# Varying a minibinder against a PPOX class oxidoreductase

Our target was a PPOX class F420-dependent oxidoreductase from Chloroflexota.

Target sequence: MANTSAFAALEAHQYINLATFRKTGAAVPTPVWFALEGDCLYILTIHDSGKVKRIRNNPQVTMVPSDSRGSELAGTPTLSGNATIVPFDKQGPGHRALRAKYGWMYSAFGLIWQVRRLTPVIIEVRP

Starting binder sequence: SSSLEKKAEKYAKENLEDVAQLMFDLSKGFGNTYDEETKKKMRKFLFKELKDSMLKRFEESGEPSEEIVKEVLKKIAKFMLDMLVIYKALKL

Co-folded model of the target and the binder:
Amino acid sequence: MANTSAFAALEAHQYINLATFRKTGAAVPTPVWFALEGDCLYILTIHDSGKVKRIRNNPQVTMVPSDSRGSELAGTPTLSGNATIVPFDKQGPGHRALRAKYGWMYSAFGLIWQVRRLTPVIIEVRP
Amino acid sequence: SSSLEKKAEKYAKENLEDVAQLMFDLSKGFGNTYDEETKKKMRKFLFKELKDSMLKRFEESGEPSEEIVKEVLKKIAKFMLDMLVIYKALKL
């Protein structure tokens, strides 16, 4: 089924460079896994990350397809969105979409998170 | 089907320990060491994913081959390295 969301151009890519912004306006780009569900884009992260702190201060984000190191892929657009931090929910659309997209690799990350006692949260990005 | 699955199982068994050791070595880069019960669970998980990945590729090509096995192993190794980079970026 074709994704008709504003983020559809990202769907085929494994990684995006998610830029979040300091209070100074400086962009902090980080590579992330992401998945689309409905009109939203979802990212799994930890509750005390810098990106979560920055999003709570400024919900504006930009997204561009990248390799795993955050180097932008040539010829791809930069998309913008508004991010919110939502609790991790195994019954939620973020968990479901990420598991569907990354399969066992998402599960392997989950094992690492369990061992490190990391508290997951979801970044939900709307157009 | 059954013949390709037996071949996938054979190749997955032959390569499991090397791939598992790569995962454990890379996990030290996460600052993690795992107890033996966790390692056992990870080996079981990894065996299933190796077998399924190889079987899918064997079914697509119609025959098992060493080249397909190498392709599957390379993709898995790359993804493990990518996981390390993504994990390190979680703090940022």

None of these binders was made or tested; every structure and outcome is a computed prediction.

## Round 1: E49I + V85Y

Let's begin with two mutations, at Glu49 in the binder's second helix and Val85 in its third. The starting design could not be placed reliably on the target, so I can't tell you what either residue touched.

Judged against the start, E49I + V85Y conferred greatly improved predicted binding, and both were carried forward. Ile49 lay against the target's Trp104, and Tyr85 against its loop residues Ser68 and Arg69. Either could have helped seat the binder, and this round could not separate them.

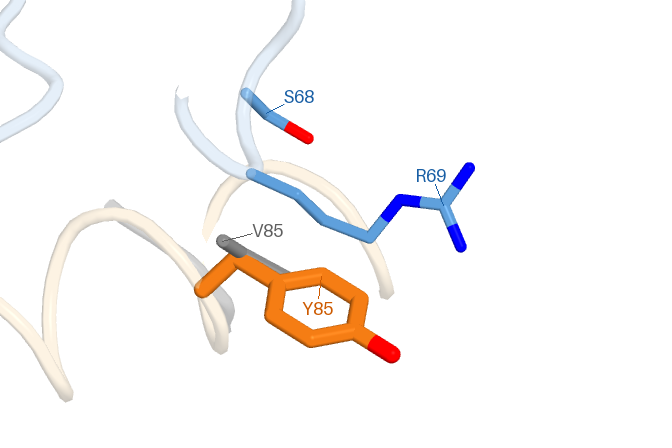
V85Y beside target Ser68 and Arg69, with the old side chain in gray, the new one in orange and target residues in blue. Throughout, dashed lines are the polar contacts of just the one model drawn; the discussion ignores those that don't recur across predictions.

## Round 2: L92N

Now to the binder's last residue. Leu92 rested on target Thr30, while its backbone hydrogen-bonded to target Lys51 and Arg54.

For the L92N variant, predicted binding persisted about unchanged, and the leucine stayed. Asn92 gave up Thr30 and Arg54 but bonded to the target's backbone at Gly50 and Lys51. Perhaps the main chain mattered more here than the side chain.

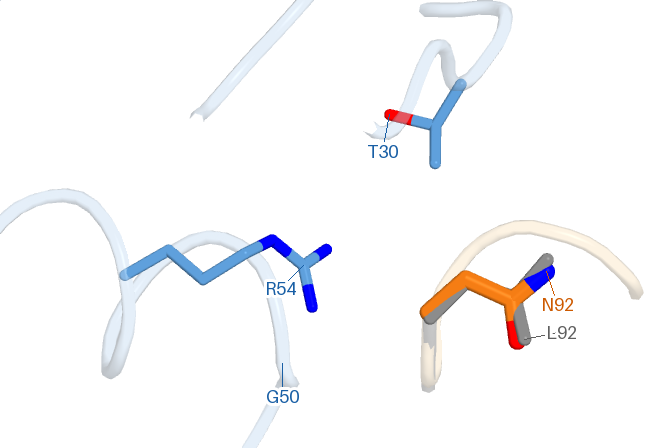
L92N with target Thr30, Gly50 and Arg54.

## Round 3: Y85E

What about a negative charge beside the target's Arg69? Glutamate replaced the binder's Tyr85, which lay against that arginine and neighboring Ser68.

With Y85E, the binder was predicted to bind less tightly, so the tyrosine remained. Glu85 touched the same residues and even formed a salt bridge with Arg69. A charged group pays to shed its water, and the bridge probably did not make up for losing a broad aromatic ring.

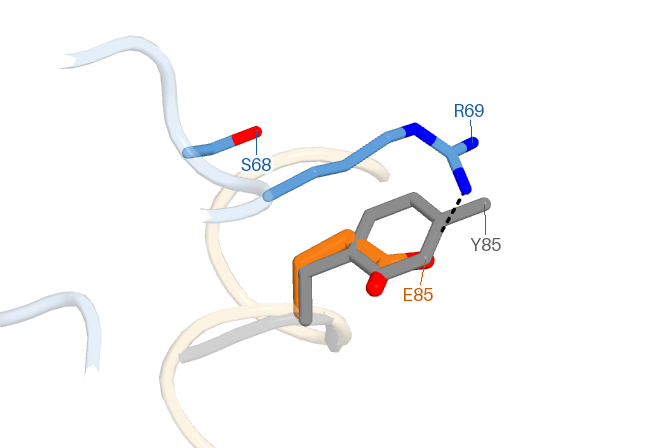
Y85E with target Ser68 and Arg69.

## Round 4: F79G + L92N

Phe79, in the binder's third helix, touched target Trp33, Trp104, Met105 and Ala108. It became glycine, while Leu92, on target Thr30, again became asparagine.

When F79G + L92N was introduced into the best design so far, modelled binding improved, and both were kept. Gly79 only grazed Met105, but the binder's Met83 now reached Trp33, and its Tyr87 shifted from target Arg116 to Phe109. Since L92N alone had been neutral, the comparison pointed to F79G. The bulky ring may have kept its neighbors from settling against the target.

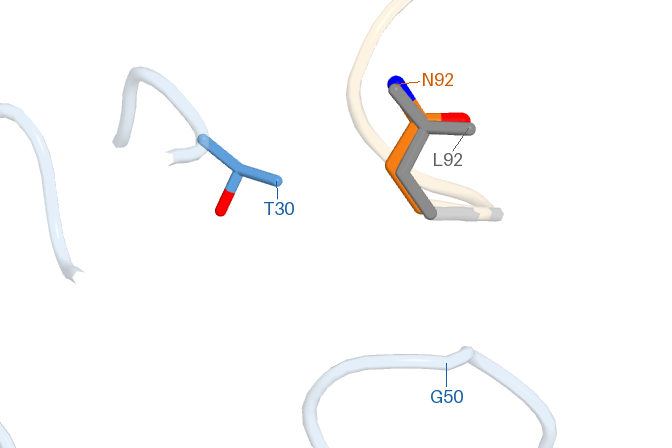
L92N with target Thr30 and Gly50.

## Round 5: I86V

Further along that helix, Ile86 sat among the target's Tyr15, Pro31, Val32, Trp33, Ser68 and Phe109. Valine shortened it by one carbon.

I'd flag I86V as looser, by prediction, than the best design so far, and it was dropped. Val86 still touched the aromatic residues but lost target Pro31, Val32 and Ser68. It probably underfilled this largely hydrophobic pocket.

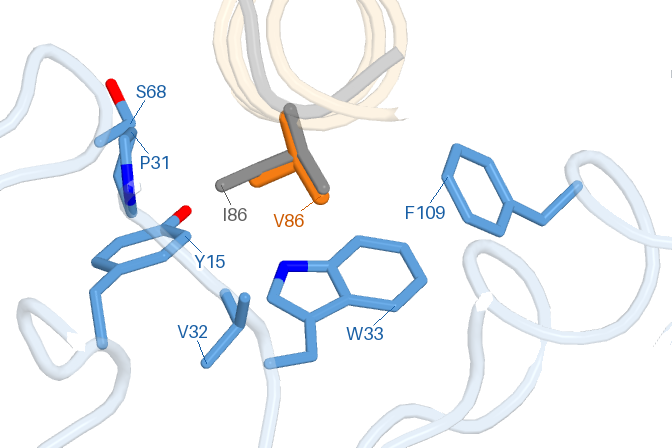
I86V among target Tyr15, Pro31, Val32, Trp33, Ser68 and Phe109.

## Round 6: N32V + I49E

Asn32, in a binder loop, hydrogen-bonded to target Arg116. It became valine, and Ile49, against target Trp104, returned to glutamate.

Put simply, N32V + I49E made the modelled binder stick far more tightly, and this became the best design so far. The binder's Val32 and Tyr34 met target Ile112, its Thr38 and Lys41 gained target Leu111, and Glu49 still lay on Trp104. A nonpolar loop residue plausibly suited that greasy face of the target helix, though the gain belonged to the pair.

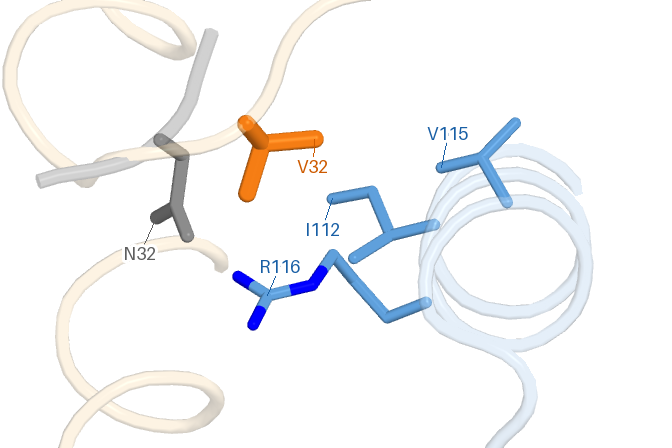
N32V with target Ile112, Val115 and Arg116.

## Round 7: N92D

Back at the binder's tail, Asn92 now touched target Thr30 and bonded through its backbone to target Lys51. Aspartate added a negative charge there.

Judged against the best design so far, N92D conferred essentially no change in predicted binding and was not adopted. Asp92 used its backbone to bond to target Gly50, Lys51 and Arg54, with no salt bridge. Again, the side chain seemed to matter little.

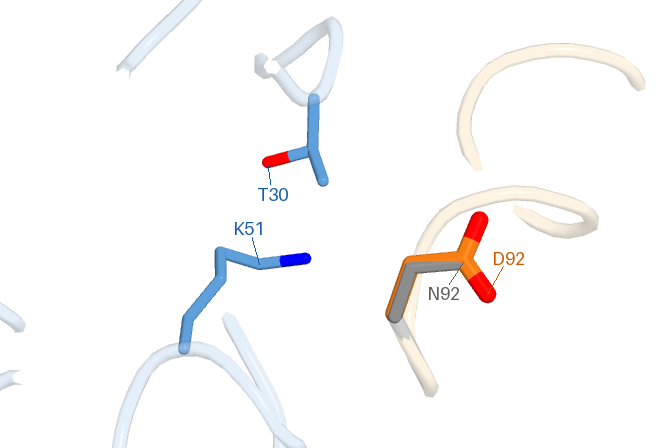
N92D with target Thr30 and Lys51.

## Round 8: D82L + I86L

Here two leucines entered the binder's third helix. Asp82 had hydrogen-bonded to target Tyr15 and Ser68, and Ile86 had filled the adjoining pocket.

For the D82L + I86L variant, predicted binding deteriorated sharply, and neither was kept. Leu82 still touched Tyr15 and Ser68 but could not hydrogen-bond to their hydroxyls, while Leu86 lost target Val32 and Ser68. Covering polar groups without offering a partner is often costly, although either mutation could have been responsible.

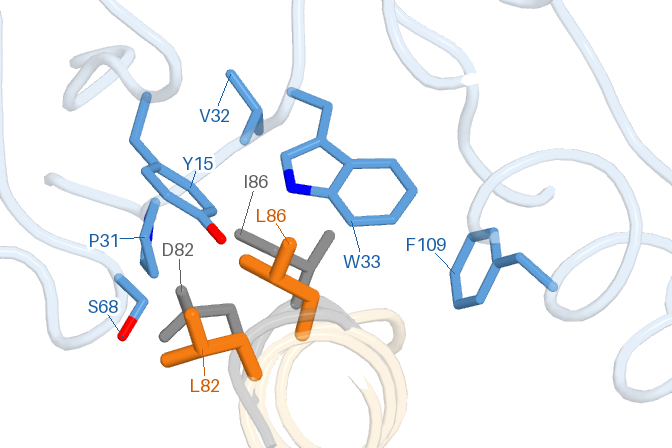
D82L + I86L among target Tyr15, Pro31, Val32, Trp33, Ser68 and Phe109.

## Round 9: M83Y + L90F

Next came two aromatic rings on the same helix. Met83 had touched target Trp33, Met105, Ala108, Phe109 and Ile112, and Leu90 had touched target Thr45, Ile46, Phe109 and Trp113.

With M83Y + L90F, the binder was expected to bind far less tightly, and the pair was set aside. Tyr83 gained a hydrogen bond to the backbone of Phe109 but lost Met105 and Ala108, and Phe90 lost Thr45. One or both rigid rings may have fitted poorly.

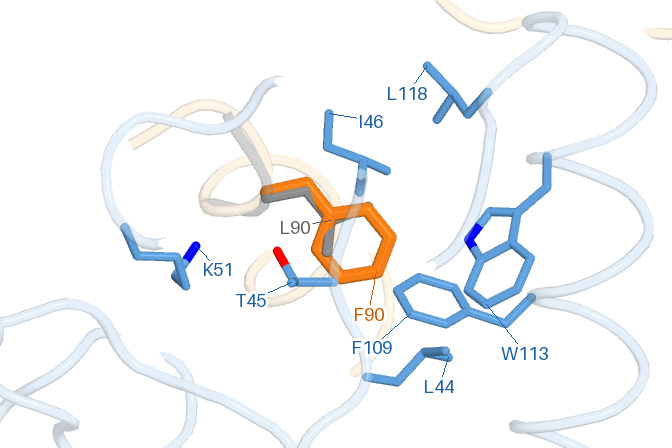
L90F with target residues including Thr45, Ile46, Phe109 and Trp113.

## Round 10: E49R + A89E

The binder's Glu49, against target Trp104, had its charge reversed. Its Ala89, which touched target Pro31 and bonded through the backbone to target Lys51, became glutamate.

When E49R + A89E was introduced, computed binding weakened, and the best design so far stood. Both new residues kept the old partners, so their contacts did not explain the result. Elsewhere, binder Met80 slipped off Trp104.

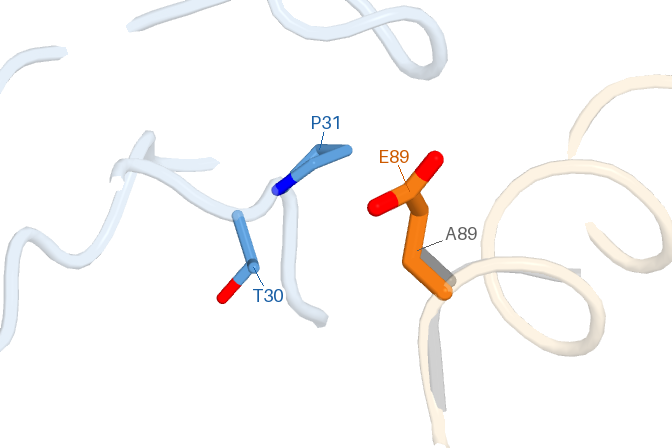
A89E with target Thr30 and Pro31.

## Round 11: T38V + L90E

Thr38, in the binder's second helix, lay on target Leu111 and Val115 and became valine. Leu90, against target Thr45, Ile46, Phe109 and Trp113, became glutamate.

I'd flag T38V + L90E as probably indistinguishable from the best design so far in predicted binding, and it went no further. Val38 kept the same partners. Glu90 stayed on Phe109 and Trp113, hydrogen-bonded to Thr45 and formed a salt bridge with target Lys51. Those polar contacts may have offset lost packing, or the two mutations may have cancelled out.

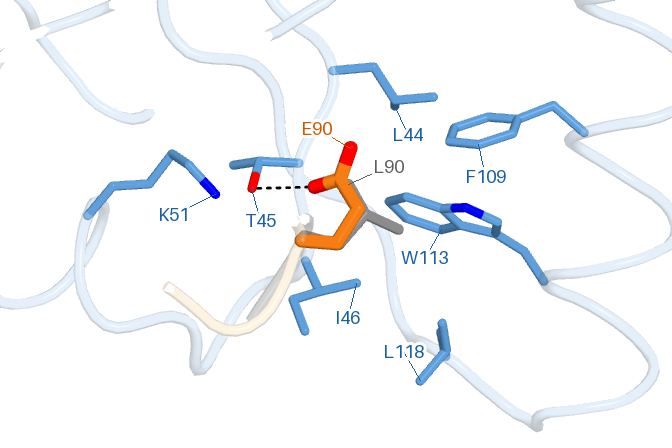
L90E with target residues including Thr45, Lys51, Phe109 and Trp113.

## Round 12: T33N + Y87Q

The binder's loop residue Thr33 only brushed target Val115. Its Tyr87, in the third helix, lay across target Phe109, Ile112 and Arg116 and hydrogen-bonded to that arginine. Both became amides.

Put simply, T33N + Y87Q made the modelled binder stick far less tightly, and it was discarded. Asn33 remained marginal, while Gln87 gained a hydrogen bond to target Trp113 but lost Arg116. Binder Tyr34 also left Val115, so the cause could have been the missing ring, a disturbed loop or both.

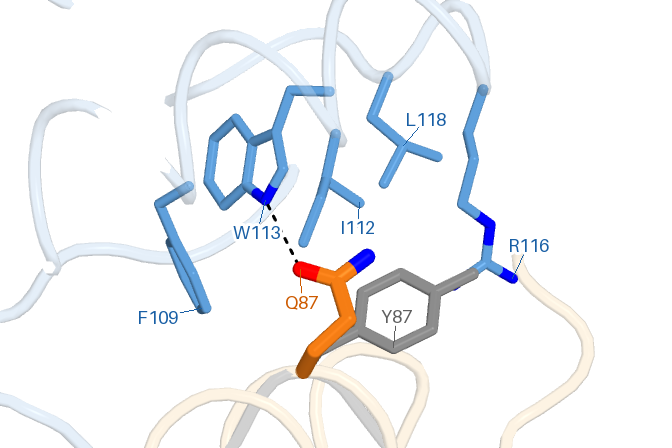
Y87Q with target residues including Phe109, Ile112, Trp113 and Arg116.

## Round 13: T33I + Y87A

The same binder positions changed again. Isoleucine replaced Thr33 near target Val115, and alanine replaced Tyr87 over target Phe109, Ile112 and Arg116.

Judged against the best design so far, T33I + Y87A conferred diminished predicted binding and was not retained. Ile33 hardly reached the target, and Ala87 kept only Phe109. Both rounds suggested that the tyrosine's reach was useful, though neither isolated it.

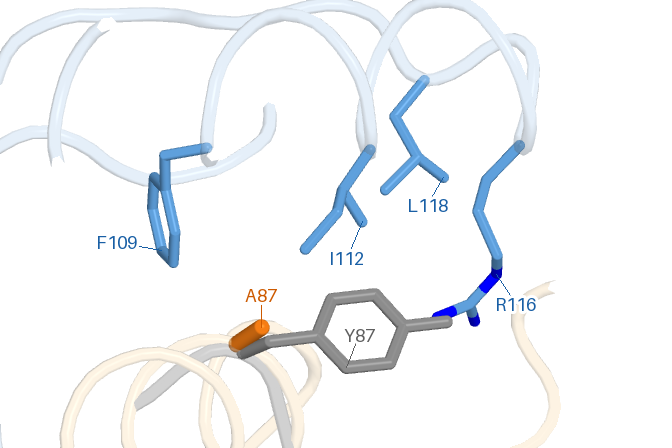
Y87A with target Phe109, Ile112, Arg116 and Leu118.

## Round 14: M83I

Now consider the binder's Met83 alone, lying against target Trp33, Met105, Ala108, Phe109 and Ile112. It became isoleucine.

For the M83I variant, predicted binding improved, and the mutation was carried forward. Ile83 gave up Ala108 and Ile112 and picked up target Trp104, which binder Met80 released. Binder Tyr87 traded Phe109 for target Leu118. A compact, branched side chain may have fitted here better than flexible methionine or bulky tyrosine.

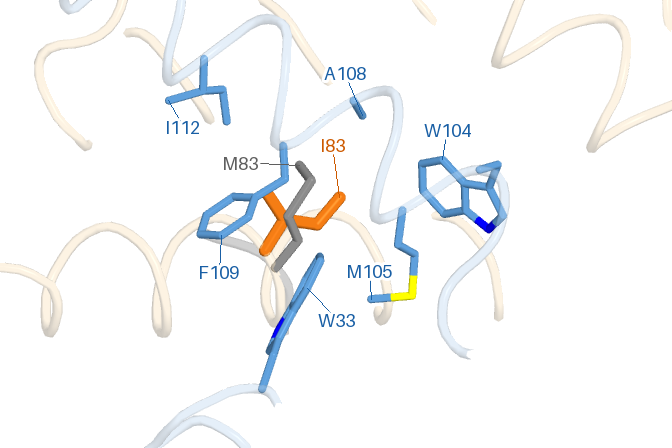
M83I among target Trp33, Trp104, Met105, Ala108, Phe109 and Ile112.

## Round 15: I86L

This time the binder's Ile86 became leucine on its own, in the pocket lined by target Tyr15, Pro31, Val32, Trp33, Ser68 and Phe109.

With I86L, the binder was predicted to bind about as tightly, and isoleucine stayed. Leu86 kept every partner but Phe109, apparently supplying the volume that valine lacked. That made D82L the likelier cause of the drop in round 8, although position 83 had changed in between.

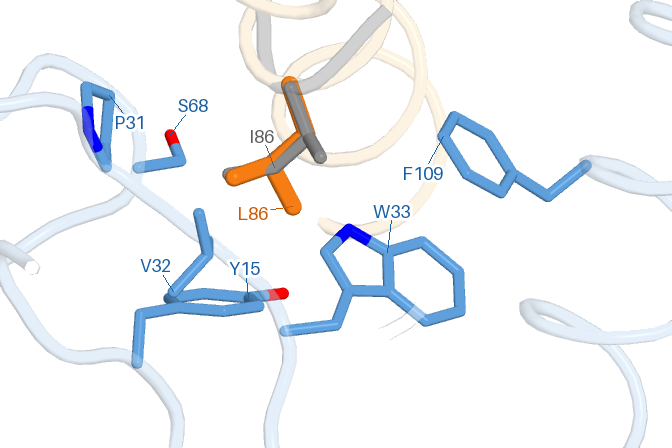
I86L among target Tyr15, Pro31, Val32, Trp33, Ser68 and Phe109.

## Round 16: Y34D + M42G

The binder's loop residue Tyr34 covered target Ile112 and Val115, and Met42, in its second helix, covered target Ala108 and Leu111. They became aspartate and glycine.

When Y34D + M42G was introduced into the best design so far, predicted binding was greatly weakened, and neither was kept. Asp34 made no lasting contact, and Gly42 scarcely reached Leu111. Together they probably uncovered the target's hydrophobic helix face, and glycine may also have loosened the binder's own helix.

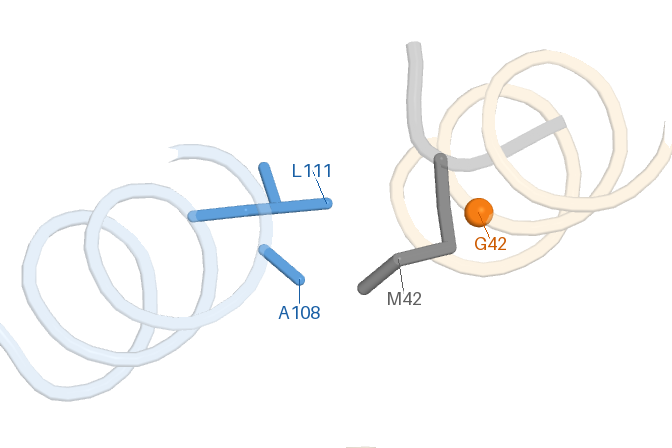
M42G with target Ala108 and Leu111.

## The best design and what this target wants

So where did we land? The best design overall came from round 14 and was predicted to bind far better than the start, from which it differed by N32V + F79G + M83I + V85Y + L92N.

Final binder sequence: SSSLEKKAEKYAKENLEDVAQLMFDLSKGFGVTYDEETKKKMRKFLFKELKDSMLKRFEESGEPSEEIVKEVLKKIAKGMLDILYIYKALKN

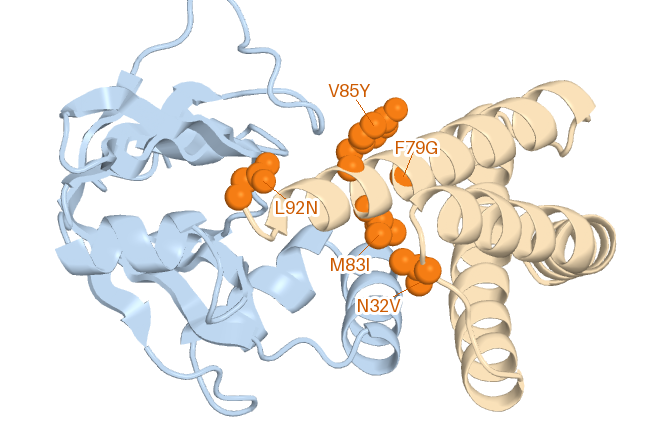
The final complex, with the target in pale blue, the binder in pale orange and the side chains that differ from the start as orange spheres.

Here is what I'd take home. Much of the interface ran along the binder's third helix. There the predictions favored isoleucine at 83, isoleucine or leucine at 86, and glycine over phenylalanine at 79, all near the target's Trp33. They also favored tyrosine at 85, against target Ser68 and Arg69. With less certainty, they supported a hydrogen-bonding aspartate at 82 and a tyrosine at 87.

Over the target's Ala108, Leu111, Ile112 and Val115, the predictions favored hydrophobic cover from binder Val32, Tyr34 and Met42, though that evidence came from paired mutations. The binder's tail held target Gly50 and Lys51 through its backbone, and position 92 tolerated leucine, asparagine or aspartate.

Finally, the predictions argued against shortening binder residue 86 or trading the ring at 85 for glutamate. As pairs, they also disfavored aromatics at 83 and 90, arginine at 49 with glutamate at 89, and stripping the large side chains from 34 and 42.